# Mutating a minibinder against a Vibrio GGDEF protein

The target is a GGDEF domain-containing protein from Vibrio navarrensis.

Target sequence: MLMFDIDDFKKINDEFGHATGDVVIQRVARCVEHELPDNALYARIGGEEFAIVLCGVSYVEAESLSHQLCHVVSEITFIQMPNKVTISLGCAYYPYVRQKVDLNAADKLMYQAKRRGKHCATVAQIELQERNI

Starting minibinder sequence: STDSMKLFSRSAIKVAKREGASKDELKELKSLLQEMIDIGDSKLTNKQKKKKYDKWLKRFKKFADRVGKIHNDAEFDLMFVFAKANVALHLSQ

Computed backbone of the complex, before any changes:
């Protein structure tokens, strides 16, 4: 499970207007879509937030894709503004069959990427938790 | 705009095909996804759209549950979660 957010998107809208912000969202969405394998479920889930589900990959493959997505987005050029656009990405890797999957772990890892300075991915393996009864 | 719904729809069709959905299941999915987009592109108010989407979400959930069970594939459950998020996003605009 991957989750990413466009860095400083409010600043882009405030400085360049909502029409430019809409172009940024569209260009980021298409850029990421081009990098994804055909078995990736991909959607915009919020104003500037996106989620990806990718099955049948190793931890190393998921980590490599996470860093590649951050890189390719940073290379997009915009006529409307001189600024580079970046994303902060969280990747929660679930190694176990029938492991419960949700957005919360990926969201937390994305938040950590923002705290680390943005324009990066935070990738972690999610372990099964045994409950003490 | 329904651009986010079109993005989700493209990925959902690719995933369903890769996970072995039948031709009939793919036709049903494409019809459901096109209906979602058509509601969004309509001149209806958001209140009217919400009524249509509430019914549509029930139909999409039934599809996702049935096909997910047939293929023993939890990715169809996540497809419903993303569909619900896309509807909420559209109505918030």

Every structure and binding outcome here is a computed prediction, not a measurement.

1. Is the double mutation R10N and V15I an upgrade or a downgrade for binding? A large predicted downgrade. In the starting binder's first helix, Arg10 forms a salt bridge with target Glu33, and Val15 rests against target Asn39, Ala40 and Leu41. The mutant cannot be placed reliably on the target, and neither mutation can be blamed alone. The starting design remains the current lead.

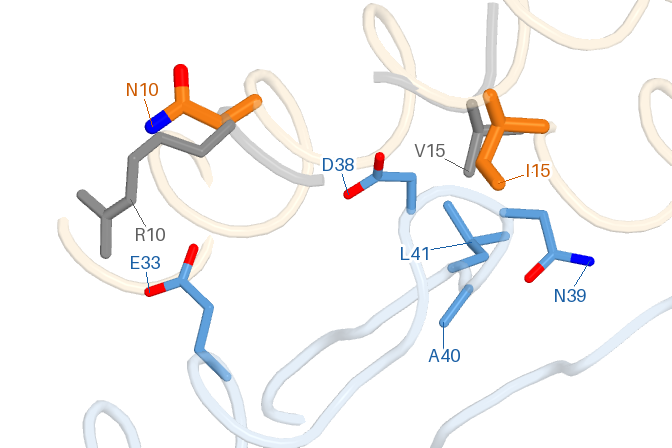
R10N and V15I near target Glu33, Asn39, Ala40 and Leu41, with old side chains gray, new ones orange and target residues blue. These views use one predicted model apiece and draw its polar contacts as dashes; the text follows the consensus of the predictions, so the two can differ.

2. How would L7S change the binder's engagement with the target? It sharply weakens predicted engagement. Binder Leu7 lies against target Glu33 and Tyr42, and with serine there, no dependable binding arrangement emerges. A small polar side chain probably cannot replace leucine's nonpolar surface, so Leu7 stays.

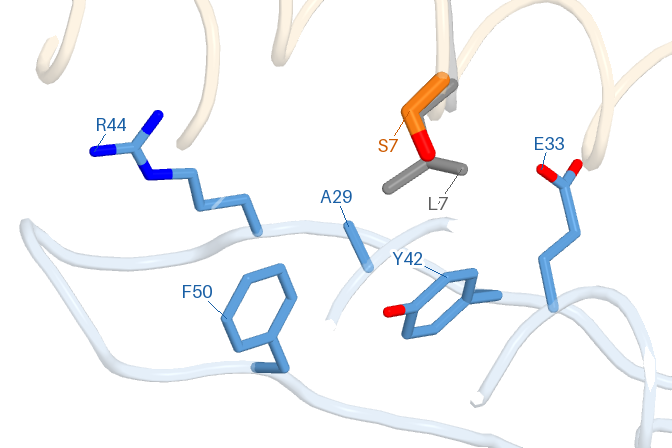
L7S with target Ala29, Glu33, Tyr42, Arg44 and Phe50.

3. Compared with the current lead, does S4D improve binding? Yes, predicted binding improves. Binder Ser4 touches target Arg44 and hydrogen-bonds to it. Aspartate keeps the contact and forms a salt bridge, a charge pairing that likely explains the gain. Elsewhere, binder Leu78 picks up target Met1. This design becomes the current lead.

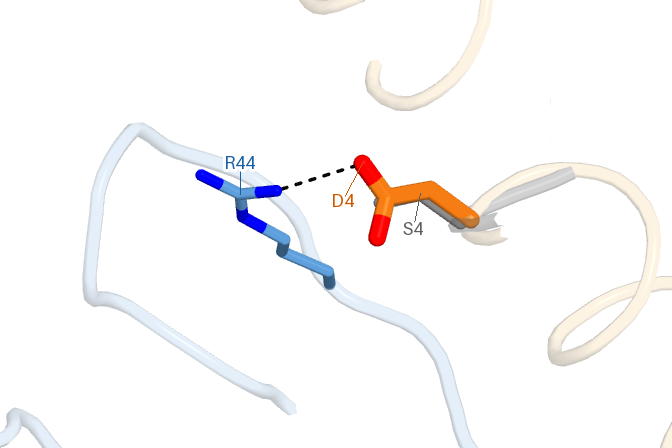
S4D beside target Arg44.

4. Should we expect R10W to boost binding? No, expect a steep decline. Binder Arg10 pairs with target Glu33, despite sitting near the target's positive Arg30. Tryptophan removes that like-charge pairing but only grazes Glu33, suggesting that the salt bridge is worth more than any relief from repulsion. Arg10 stays.

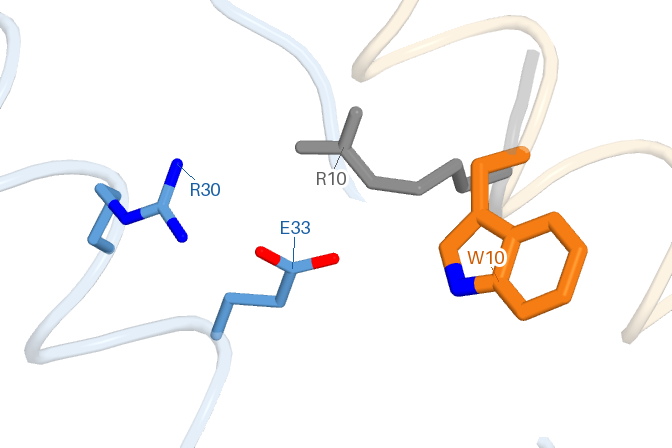
R10W with target Arg30 and Glu33.

5. What is the expected effect of R10D? It is expected to diminish binding greatly. Aspartate might seem a partner for target Arg30, but in the model it lies near target Glu33. Arginine's salt bridge gives way to neighboring negative charges that probably repel, and the mutation is dropped.

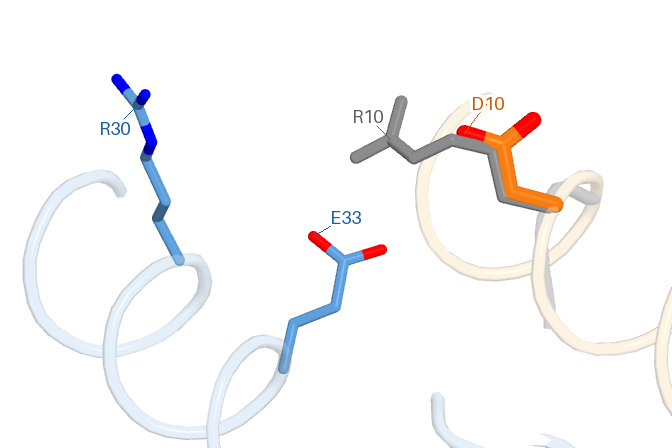
R10D with target Arg30 and Glu33.

6. Is K14Q an upgrade or a downgrade? Neither; the prediction is a sideways move. Binder Lys14 leans on target Asp38, which glutamine hardly reaches. Binder Asn72 also loses a hydrogen bond to target Arg98, while binder Arg10 is no longer close to target Arg30. These shifts may be minor or may cancel, and the current lead stands.

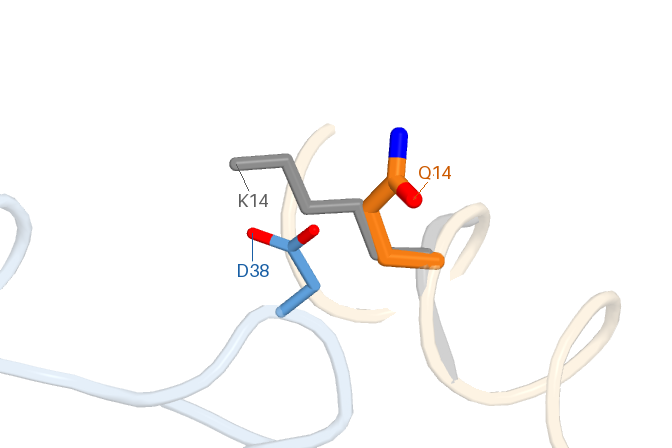
K14Q beside target Asp38.

7. How would D3N change engagement? It leaves predicted engagement about the same. Binder Asp3 hydrogen-bonds to target Gln26 in the starting model but only brushes it in the current lead, and asparagine finds no consistent partner. Little seems to depend on this contact, and Asp3 stays.

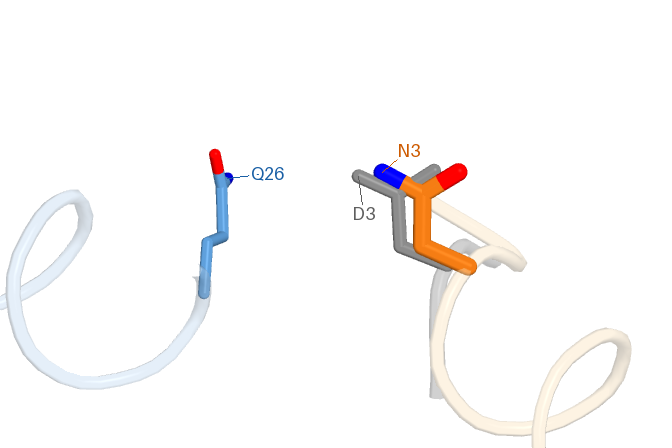
D3N near target Gln26.

8. Does the L78A version bind better than the current lead? Yes, predicted binding improves greatly. In the binder's fourth helix, Leu78 contacts target Met1 and Val53; alanine keeps Val53 and trades Met1 for Val101. Binder Glu75 now meets target Cys55, and binder Phe82 reaches target Tyr42. The smaller side chain may let the helix settle more snugly. This design becomes the current lead.

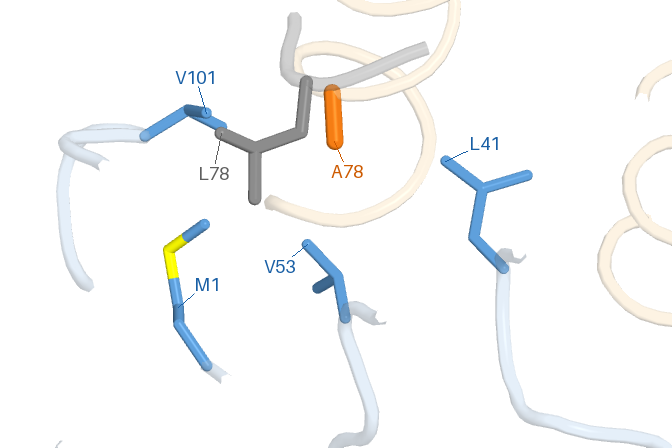
L78A among target Met1, Leu41, Val53 and Val101.

9. Is F82L likely to boost binding? No, expect essentially no change. Binder Phe82 covers target Leu41, Tyr42, Ala43, Ala51 and Val53, whereas leucine reaches only Leu41 and Ala43. A smaller hydrophobic side chain apparently suffices on this largely nonpolar patch, but the current lead keeps Phe82.

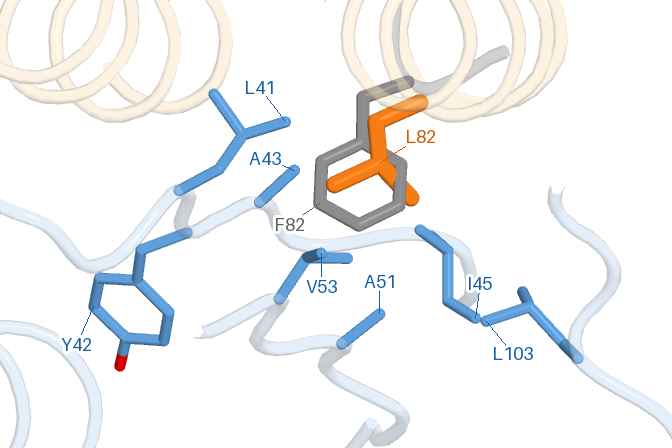
F82L with target Leu41, Tyr42, Ala43, Ala51 and Val53.

10. What effect should F82Y have on binding? It is expected to diminish it severely. Tyrosine keeps most of phenylalanine's contacts, exchanges target Val53 for Ile45, and hydrogen-bonds to the backbone of target Ile52. Meanwhile, binder Ser11 loses touch with target Leu41. Fitting a polar hydroxyl into this patch may cost more than the new bond repays, and the mutation is discarded.

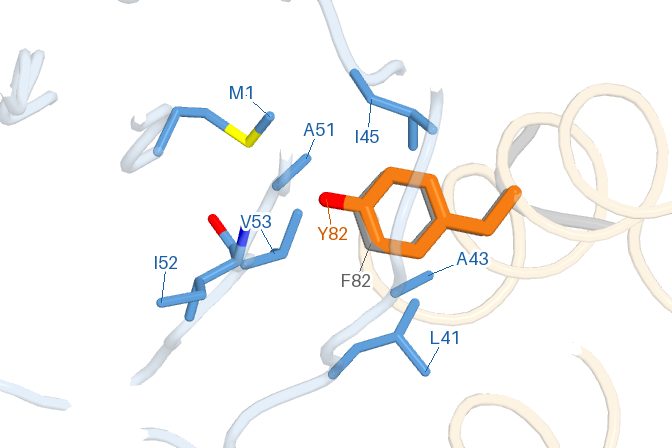
F82Y with target Leu41, Ala43, Ile45, Ala51, Ile52 and Val53.

11. For binding, is N72E a step up or a step down? Neither, according to the prediction. Position 72 sits in a binder loop, where neither asparagine nor glutamate now holds a lasting target contact. Binder Ala74 gains contact with target Arg98, and binder Arg10 parts from target Arg30, without evident benefit. Asn72 stays.

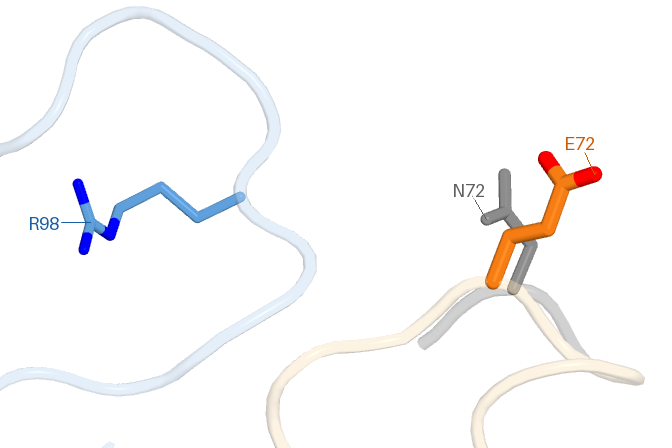
N72E near target Arg98.

12. What would D3E do to engagement with the target? Modeled engagement is essentially unchanged. Like the aspartate it replaces, the longer glutamate has no stable partner on the target. A hydrogen bond appears between binder Glu75 and the backbone of target Cys55, but the current lead holds.

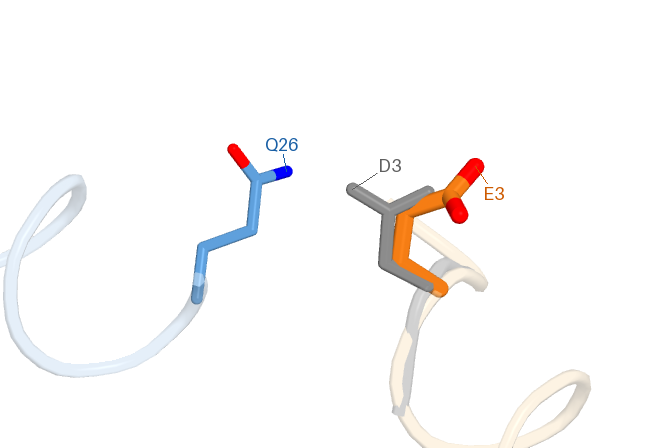
D3E near target Gln26.

13. Against the current lead, do E19Q and E75I together improve binding? Yes, computed binding improves. Binder Glu19 only skims target Asn39, while Gln19 rests on target Cys55. Binder Ile75 keeps glutamate's contacts with target Val53 and Cys55 and adds Leu41, although binder Ala78 loses Val53. Uncharged side chains plausibly suit this nonpolar area better, but the credit cannot be divided. Both mutations enter the current lead.

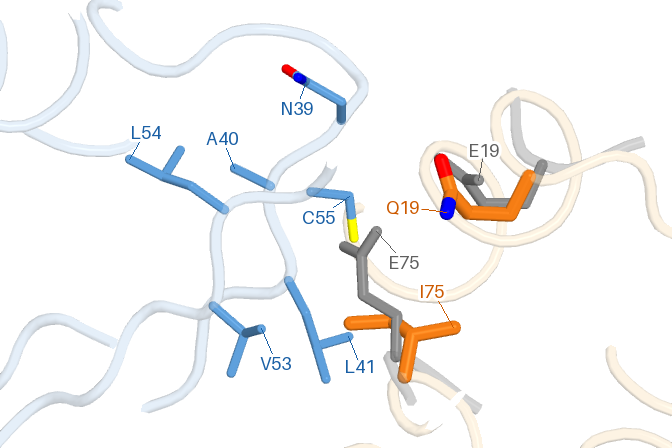
E19Q and E75I with target Asn39, Leu41, Val53 and Cys55.

14. Should we expect a boost from D4S with A78S? No, expect about the same binding. Binder position 4 returns from a salt bridge to a hydrogen bond with target Arg44. Binder Ala78 sits against target Val101, whereas serine only brushes it, Leu41 and Val53, and binder Asp77 loses its hydrogen bond to the Val101 backbone. The contacts do not explain why these losses cost so little. Asp4 and Ala78 stay.

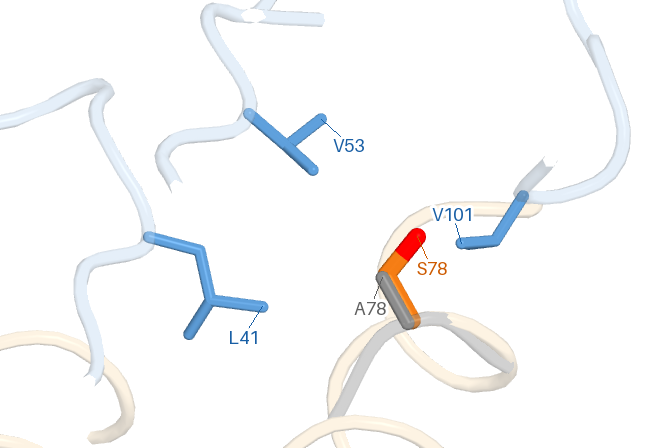
A78S with target Leu41, Val53 and Val101.

15. How is L7F expected to affect binding? It is expected to diminish it. Phenylalanine touches target Glu33 and Tyr42 just as leucine does, but its neighbors change. Binder Ser11 loses its packing against target Leu41 and Tyr42 and gains a hydrogen bond to the backbone of target Ala40, while binder Gln19 leaves target Cys55. The bulkier ring may nudge the first helix out of place, and Leu7 stays.

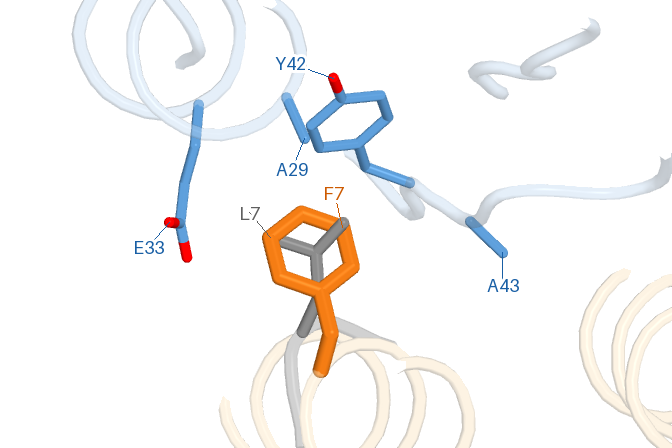
L7F with target Ala29, Glu33, Tyr42 and Ala43.

16. Is R18S an upgrade or a downgrade? Neither; predicted binding moves sideways. Binder Arg18 touches target Asp38 and Asn39 and forms a salt bridge with Asp38, while serine retains only Asn39. Binder Gln19 also loses target Cys55. New contacts from binder Ala78 to target Val53 and from binder Val81 to target Val101 may compensate. Arg18 stays.

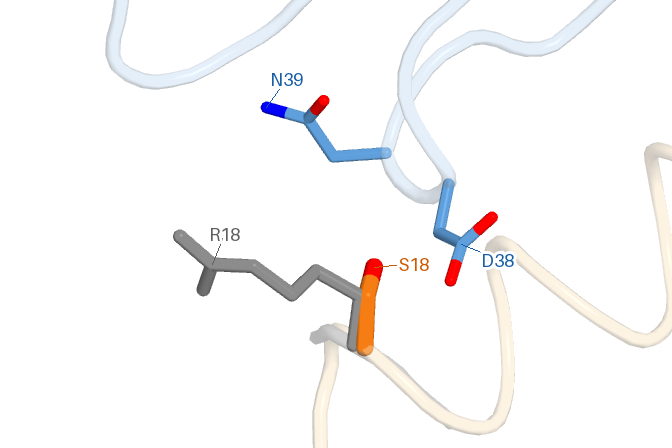
R18S beside target Asp38 and Asn39.

The best design overall is design 13, which carries S4D, E19Q, E75I and L78A and is predicted to bind far better than the start, with a confidently modeled interface.

Final sequence: STDDMKLFSRSAIKVAKRQGASKDELKELKSLLQEMIDIGDSKLTNKQKKKKYDKWLKRFKKFADRVGKIHNDAIFDAMFVFAKANVALHLSQ

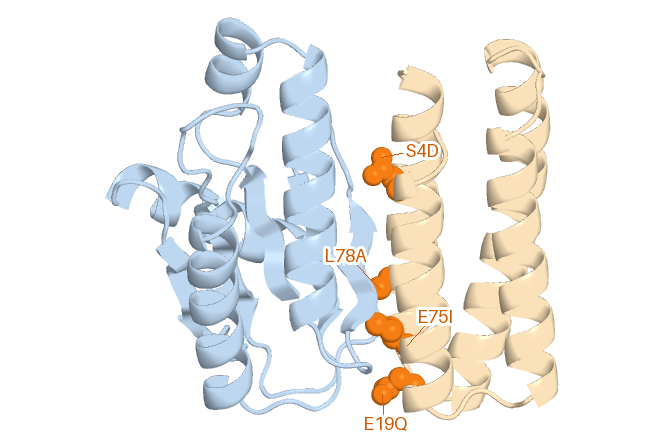
The final complex, with the target pale blue, the binder pale orange and side chains that differ from the start as orange spheres.

So what does this target want? The predictions favor a binder whose first and fourth helices cover the nonpolar patch around target Leu41, Ala43 and Val53, using binder Phe8, Val15, Ile75, Met79 and Phe82. Alongside, binder Ala85 and Leu89 cover target Arg44 to Gly46, and binder Ser11, Asp77 and Asn86 hydrogen-bond to the target backbone.

Size matters within that footprint. The models favor leucine at binder position 7, a small residue such as alanine at 78, and phenylalanine or leucine at 82. They also prefer Gln19 and Ile75, taken together, to glutamates.

At the edges, the predictions favor complementary charges: binder Arg10 against target Glu33 above all, and binder Asp4 against target Arg44, though serine at 4 does about as well when paired with A78S. Binder positions 3, 14, 18 and 72 tolerate the substitutions tried. For predicted binding, the things to avoid are losing or reversing the charge at binder position 10, serine or phenylalanine at 7, leucine's bulk at 78, and tyrosine at 82.